Side-chain swaps in a minibinder against a HEPN domain protein

Target, a HEPN domain protein from Betaproteobacteria: MSSPAEFALGLLHRARDDAYVVVQLVPDHAAPDWVIGFHAQQAAEKALKAVLASANVVFPRTHNIAMLLALLRQNGIQPPKQSTLLERLTPFGVAARYDSELDQSFTLDRALTQTEIIAVLEWSEAVLTGVSKPEAESP

Starting binder, 64 residues: MTKEERKRKLKEVMDMMMEYSDENDEEVFNSEPKDYKKLDEEFHKKKLELFEEMLKIARAPDDQ

The site was a mostly helical surface, with nonpolar patches around target F7, Y20/V21/L25 and W34/V35/F38, and charged residues including R14, D17, D18 and R97. The binder laid two helices across it. All structures and binding changes described here came from a computational model that assessed predicted interfaces; none was measured.

Each step made swaps in the template, the best binder so far, beginning with the starting sequence.

Step 1. M14->V + N24->L + A58->W. Binder M14 had rested against target W34, V35, F38 and H39, while N24 grazed target R14 and A58 grazed target A30. When it came to these swaps, predicted binding got worse, and the template stayed. No reliable pose emerged. Short, branched valine may have underfilled the aromatic patch, though either other swap could have contributed.

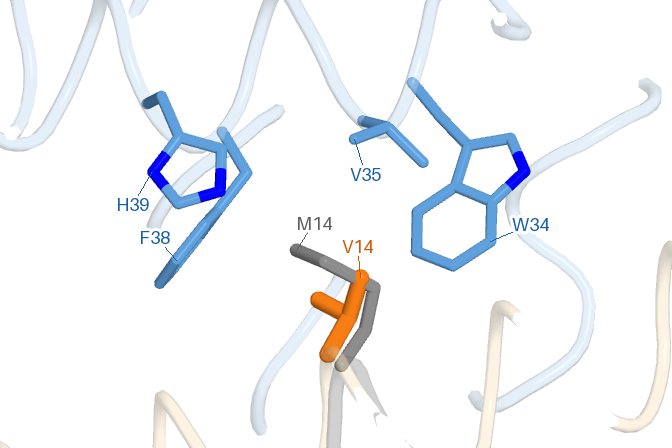
M14->V overlaid on the template's pose, with the old side chain gray, the new one orange, and target W34, V35, F38 and H39 blue. The close-ups each come from a single predicted structure, whose polar contacts are dashed; the discussion ignores those that don't recur across predictions.

Step 2. F29->Y + F43->Y. Binder F29 had made no consistent contact, and F43 had only brushed target R14. Applied to this binder, the pair was predicted to be about neutral and was not kept. Y29 lay against target F7 and Y43 against target R14, but these closer contacts brought no evident benefit.

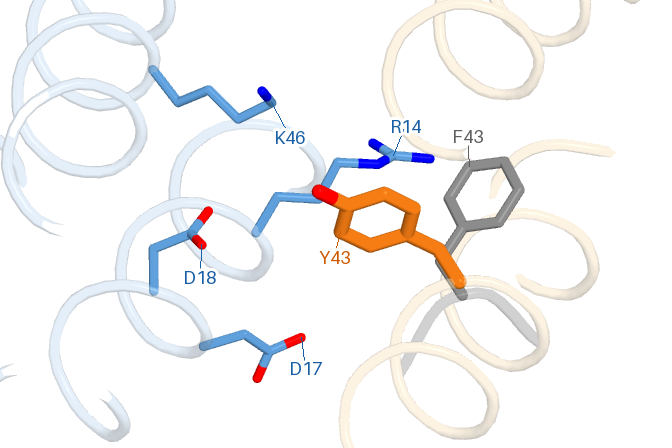
F43->Y beside target R14, D17, D18 and K46.

Step 3. F29->K + H44->R + R59->D. Binder F29 had lacked a steady partner, H44 had hydrogen-bonded to target D17, and R59 had formed a salt bridge with target D28. My read of the prediction was a probable loss in affinity, so the template stood. The variant could not be placed with confidence. Aspartate at 59 plausibly repelled target D28.

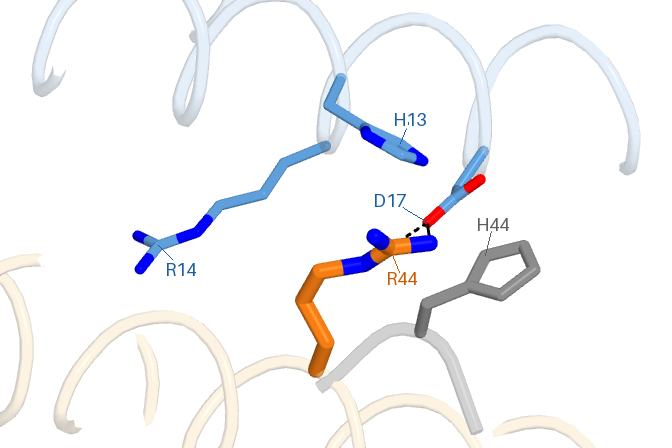
H44->R beside target H13, R14 and D17.

Step 4. L10->S + E26->P. Binder L10 had leaned on target P32, and E26 had paired with target R61. With these swaps, modelled binding weakened, and both were dropped. The pose was uncertain. Serine offers little nonpolar surface, and proline both removes the charge and tends to disrupt a helix, so either could have been responsible.

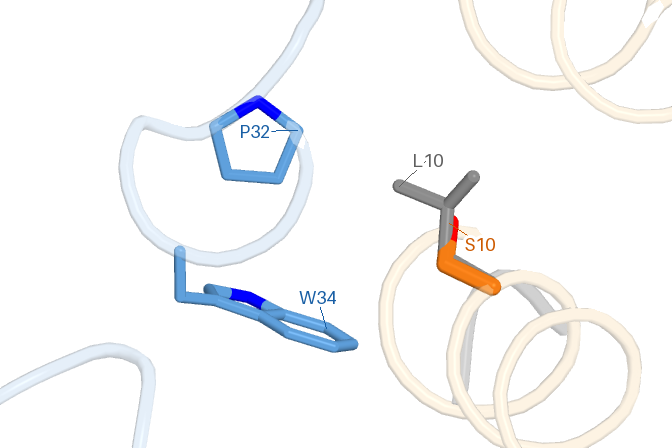
L10->S overlaid on the template's pose, near target P32 and W34.

Step 5. D22->K + F43->L + F51->P. Binder D22 had bridged to target R97, F43 had grazed target R14, and F51 had covered target Y20, V21 and Q24. The set was predicted to be detrimental to binding and was discarded. No dependable complex resulted. A reversed charge facing arginine and a proline within the second helix were both likely liabilities.

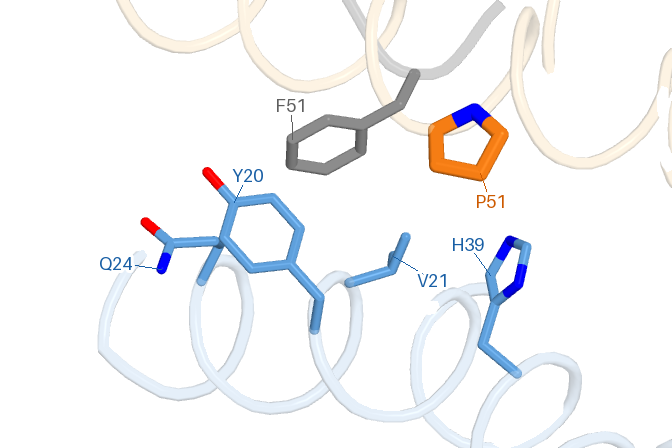
F51->P beside target Y20, V21, Q24 and H39.

Step 6. F43->L + L55->T. Binder F43 and L55 had made only glancing contact with target R14 and L25, respectively. I read the computed result as a probable drop in affinity, leaving the template unchanged. The binding geometry was unresolved, and such light starting contacts did not explain the loss.

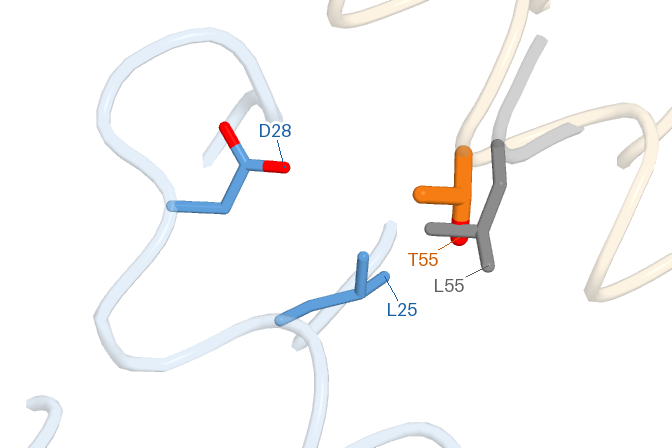
L55->T overlaid on the template's pose, near target L25 and D28.

Step 7. E26->K + L55->Y. Binder E26 had formed a salt bridge with target R61, and L55 had skimmed target L25. As for this pair, predicted binding declined, and neither swap was retained. No trustworthy pose was found. Lysine may have turned attraction to that arginine into repulsion, while tyrosine's part remained unclear.

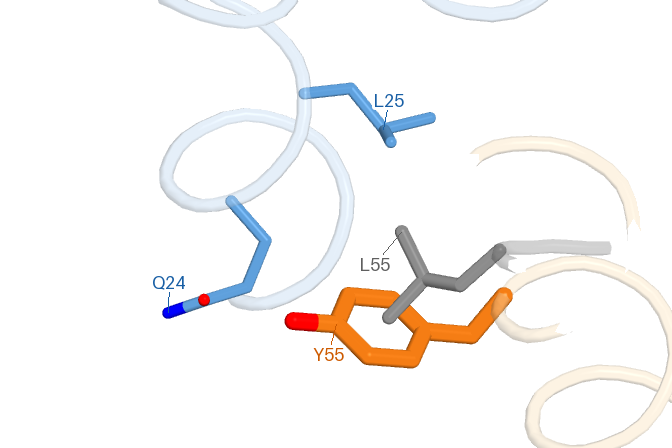
L55->Y beside target Q24 and L25.

Step 8. L10->Q + D22->E + E26->Q. Binder L10 had touched target P32, while D22 and E26 had paired with target R97 and R61. On this template, the swaps were predicted to harm binding and were set aside. The interface was poorly defined. As in steps 4 and 7, binder position 26 lost its acid, a possible shared cause that was never tested alone.

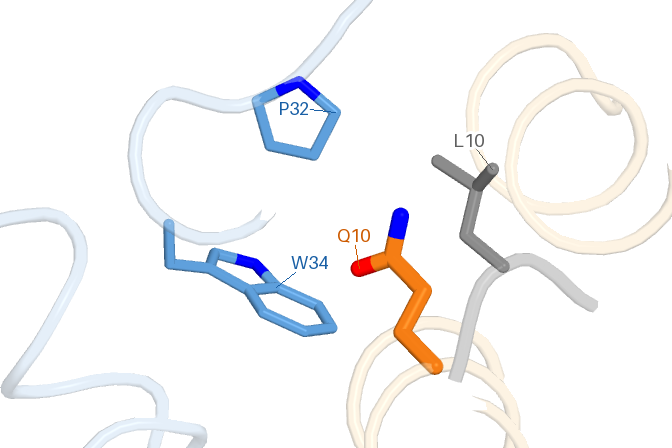
L10->Q beside target P32 and W34.

Step 9. N24->D + H44->K + K47->E. Binder N24 had brushed target R14, H44 had hydrogen-bonded to target D17, and K47 had bridged to target D18. My reading of the model was that affinity probably fell, and the template held. No pose was convincing. Glutamate at 47 would have brought negative charge toward two target aspartates, a likely penalty.

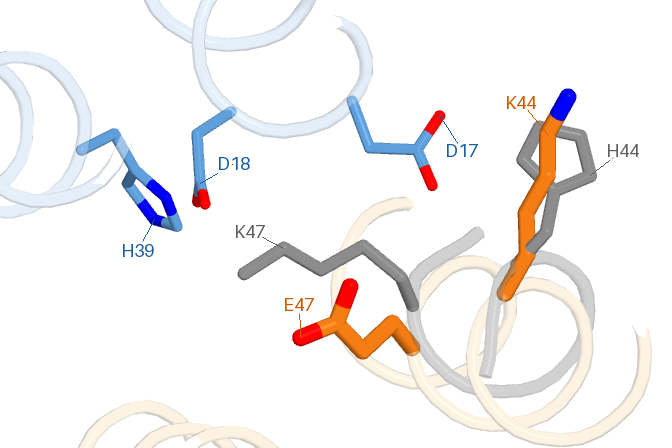
K47->E + H44->K overlaid on the template's pose, near target D17, D18 and H39.

Step 10. Y36->M + H44->I. Binder Y36 had lain against target E6 and F7, and H44 had rested on target D17 with a hydrogen bond. For these swaps, computed binding got worse, and they were left behind. The placement was unreliable. Isoleucine's side chain cannot hydrogen-bond, and methionine may have replaced the flat tyrosine ring poorly.

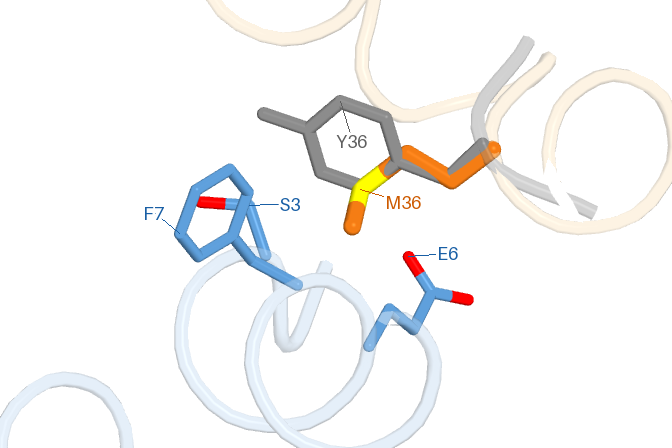
Y36->M overlaid on the template's pose, near target S3, E6 and F7.

Step 11. K11->L + D40->Q. Binder K11 had contacted target S100, and D40 had hydrogen-bonded to target H13. Together, the swaps were predicted to be unfavorable for binding and were not adopted. New contacts could not be assigned reliably. Both swaps removed charges beside polar target residues, which may have mattered.

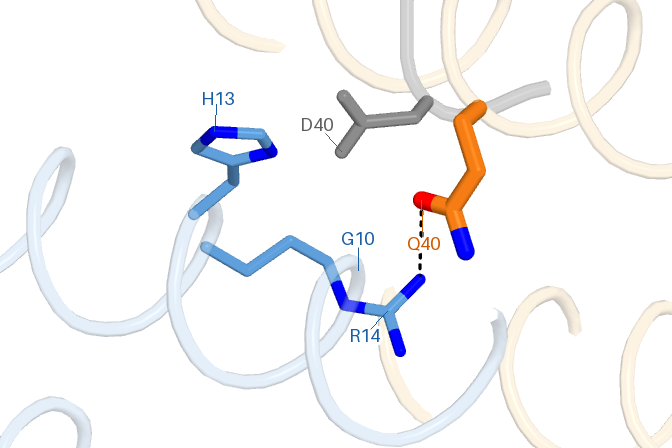
D40->Q beside target G10, H13 and R14.

Step 12. N24->T + R59->H. Binder N24 had grazed target R14, and R59 had formed a salt bridge with target D28. My read of the prediction was a probable large gain in affinity, and this became the template. T24 still only grazed target R14, whereas H59 hydrogen-bonded to target D28 and settled against A30. Binder K47 gained a hydrogen bond to target H39, and binder L48 and F51 reached target Y20 and L25, although binder K7 lost its bridge to target D103. The compact histidine may have let the second helix seat more closely, but neither swap was isolated.

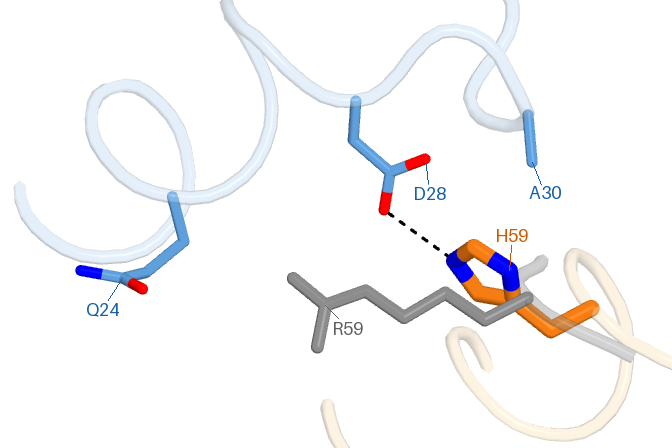
R59->H beside target Q24, D28 and A30.

Step 13. Y36->H + K47->R. Binder Y36 had covered target E6 and F7, while K47 had linked target D18 and H39. When it came to this pair, predicted binding got far worse, and the step 12 template remained. No credible pose emerged. Arginine kept the charge but may have fitted poorly, and histidine offered target F7 less nonpolar surface.

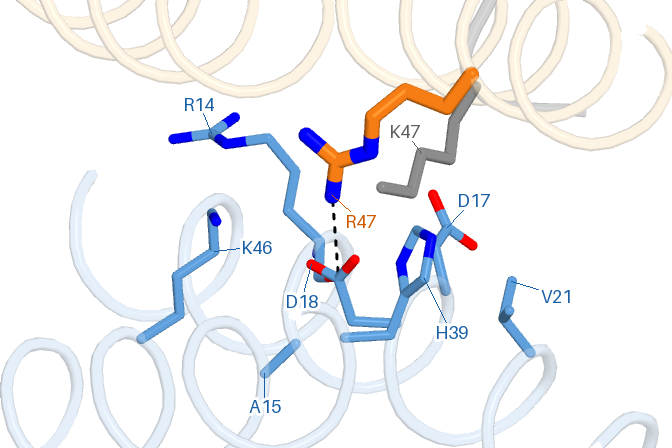
K47->R among target R14, D17, D18, V21, H39 and K46.

Step 14. V28->Y + H59->K. Binder V28 had sat against target F7, and H59 had engaged target D28 and A30. Applied here, the swaps were predicted to be strongly detrimental to binding and were rejected. The complex was uncertain. Tyrosine may have crowded target F7, or flexible lysine may have lost the histidine's fit despite complementing the nearby acid.

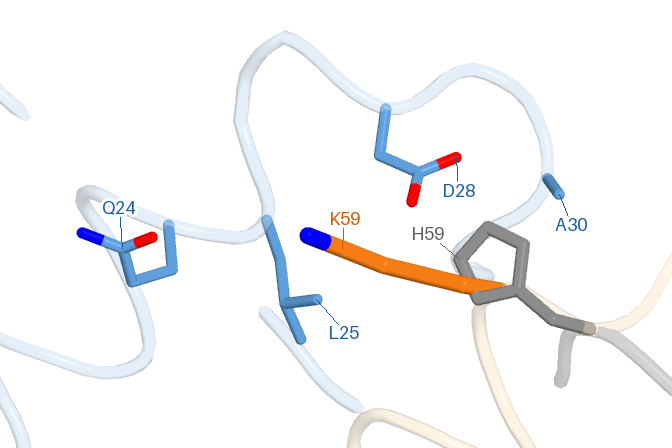
H59->K beside target Q24, L25, D28 and A30.

Step 15. F51->Y + L55->F + A58->D. Binder F51 had nestled among target Y20, V21, Q24 and L25, L55 had skimmed target L25 and D28, and A58 had met target A30. I took the prediction as a probable large loss in affinity, so nothing was carried forward. No firm pose was available. Added bulk and polarity may have disrupted this largely nonpolar stretch.

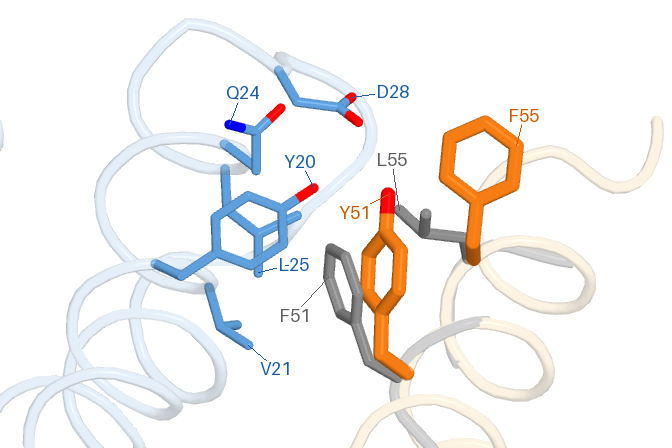
F51->Y + L55->F overlaid on the template's pose, near target Y20, V21, Q24, L25 and D28.

Step 16. M17->S + K47->S. Binder M17 had pressed on target F38 and H39, and K47 had bonded to target D18 and H39. With the two serines, modelled binding got worse, and the template stayed. S17 kept only target F38, S47 scarcely reached target D17, and binder L48 lost target Y20. The small side chains probably left the area around target H39 underfilled.

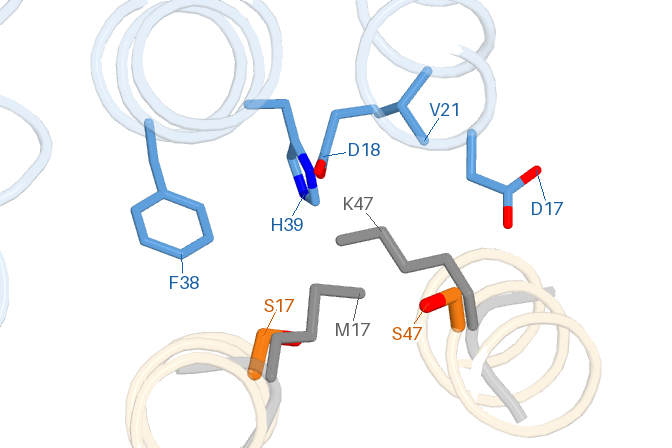
K47->S + M17->S beside target D17, D18, V21, F38 and H39.

Step 17. S31->A + K47->F. Binder S31, in the loop, had made no steady contact, while K47 had held its salt bridge to target D18 and hydrogen bond to target H39. The pair was predicted to be beneficial for binding and entered the template. A31 likewise found no partner, but F47 spread across target D17, D18 and V21, and binder T24 now rested on target R14. The ring's packing probably outweighed the lost polar bonds, though an indirect effect of A31 remained possible.

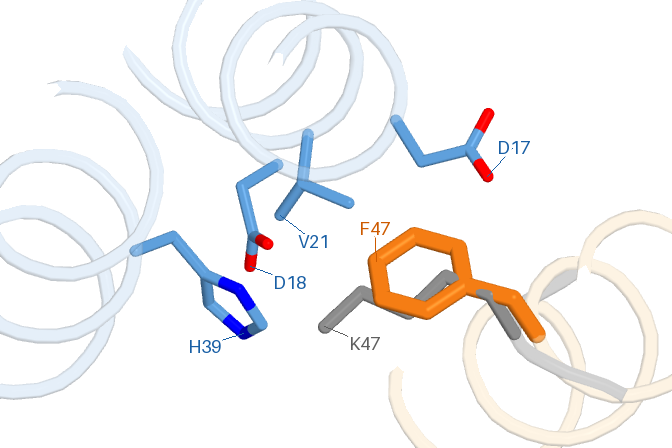
K47->F beside target D17, D18, V21 and H39.

Step 18. F43->Q + M54->F + H59->I. Binder F43 had leaned on target R14, M54 had contacted target V35 and H39, and H59 had engaged target D28 and A30. My read of the model was a probable steep fall in affinity, and the step 17 template stood. The variant had no reliable placement. Losing histidine's hydrogen bond, losing the ring at 43 and crowding at 54 were all plausible causes.

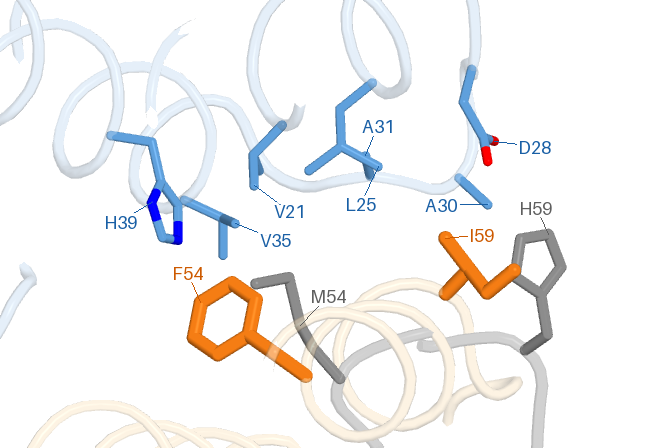
M54->F + H59->I among target V21, L25, D28, A30, V35 and H39.

Step 19. M14->L + D25->E + K37->R. Binder M14 had rested on target W34, V35 and F38, D25 had bridged to target R14, and K37 had lacked a steady partner. For this set, predicted binding got better, and all three swaps were kept. L14 retained the patch and added target R97, E25 touched target L11 and bridged to K49, and binder R37 remained unengaged. Binder P33 gained target S2, but binder D22 neared the like-charged target E45, binder D40 lost its hydrogen bond to target H13, and binder H44 lost its packing against target D17. Leucine's shape and glutamate's longer reach may have outweighed those costs, though their shares could not be separated.

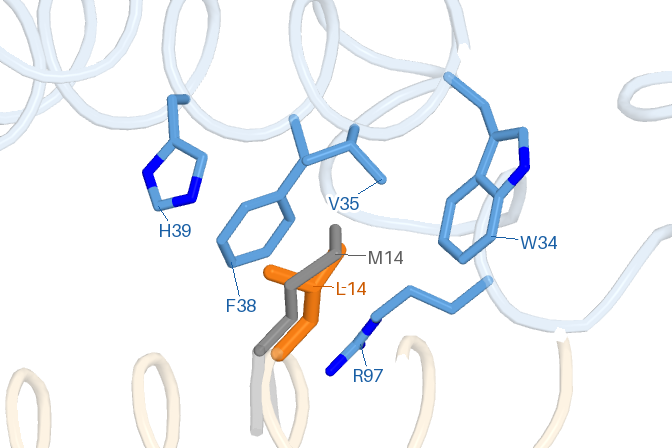
M14->L beside target W34, V35, F38, H39 and R97.

The best design came from step 19 and was predicted to bind far better than the start. It carried M14->L + N24->T + D25->E + S31->A + K37->R + K47->F + R59->H.

Final binder: MTKEERKRKLKEVLDMMMEYSDETEEEVFNAEPKDYRKLDEEFHKKFLELFEEMLKIAHAPDDQ

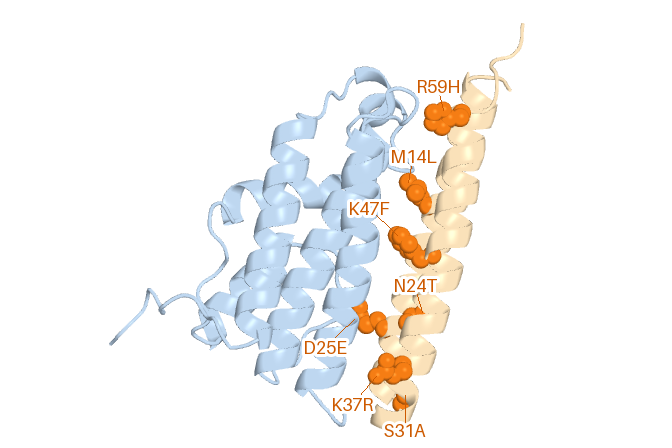
The final complex, with the target pale blue, the binder pale orange, and side chains that differ from the start as orange spheres.

The predictions favored nonpolar packing along both binder helices. On the first, L10, L14, M17 and M18 covered the region around target W34, F38 and H39, while binder V28 and F29 joined Y36 of the second helix around target F7. Further along, phenylalanines at binder positions 47 and 51 and methionine at 54 covered the surface around target V21 and L25.

The favored polar contacts were histidines at binder positions 44 and 59, hydrogen-bonded to target D17 and D28, and acids at 15, 25 and 40, paired with target R97, K49 and R14. Fit appeared to matter more than opposite charge at 47 and 59, where improved designs gave up salt bridges.

The predictions disfavored variants with prolines in the helices, small side chains at binder positions 14, 17 or 47, acids facing target aspartates, or replacements of binder L10, E26, Y36, H44 or F51. Because every step combined swaps, these preferences for single positions remained inferences.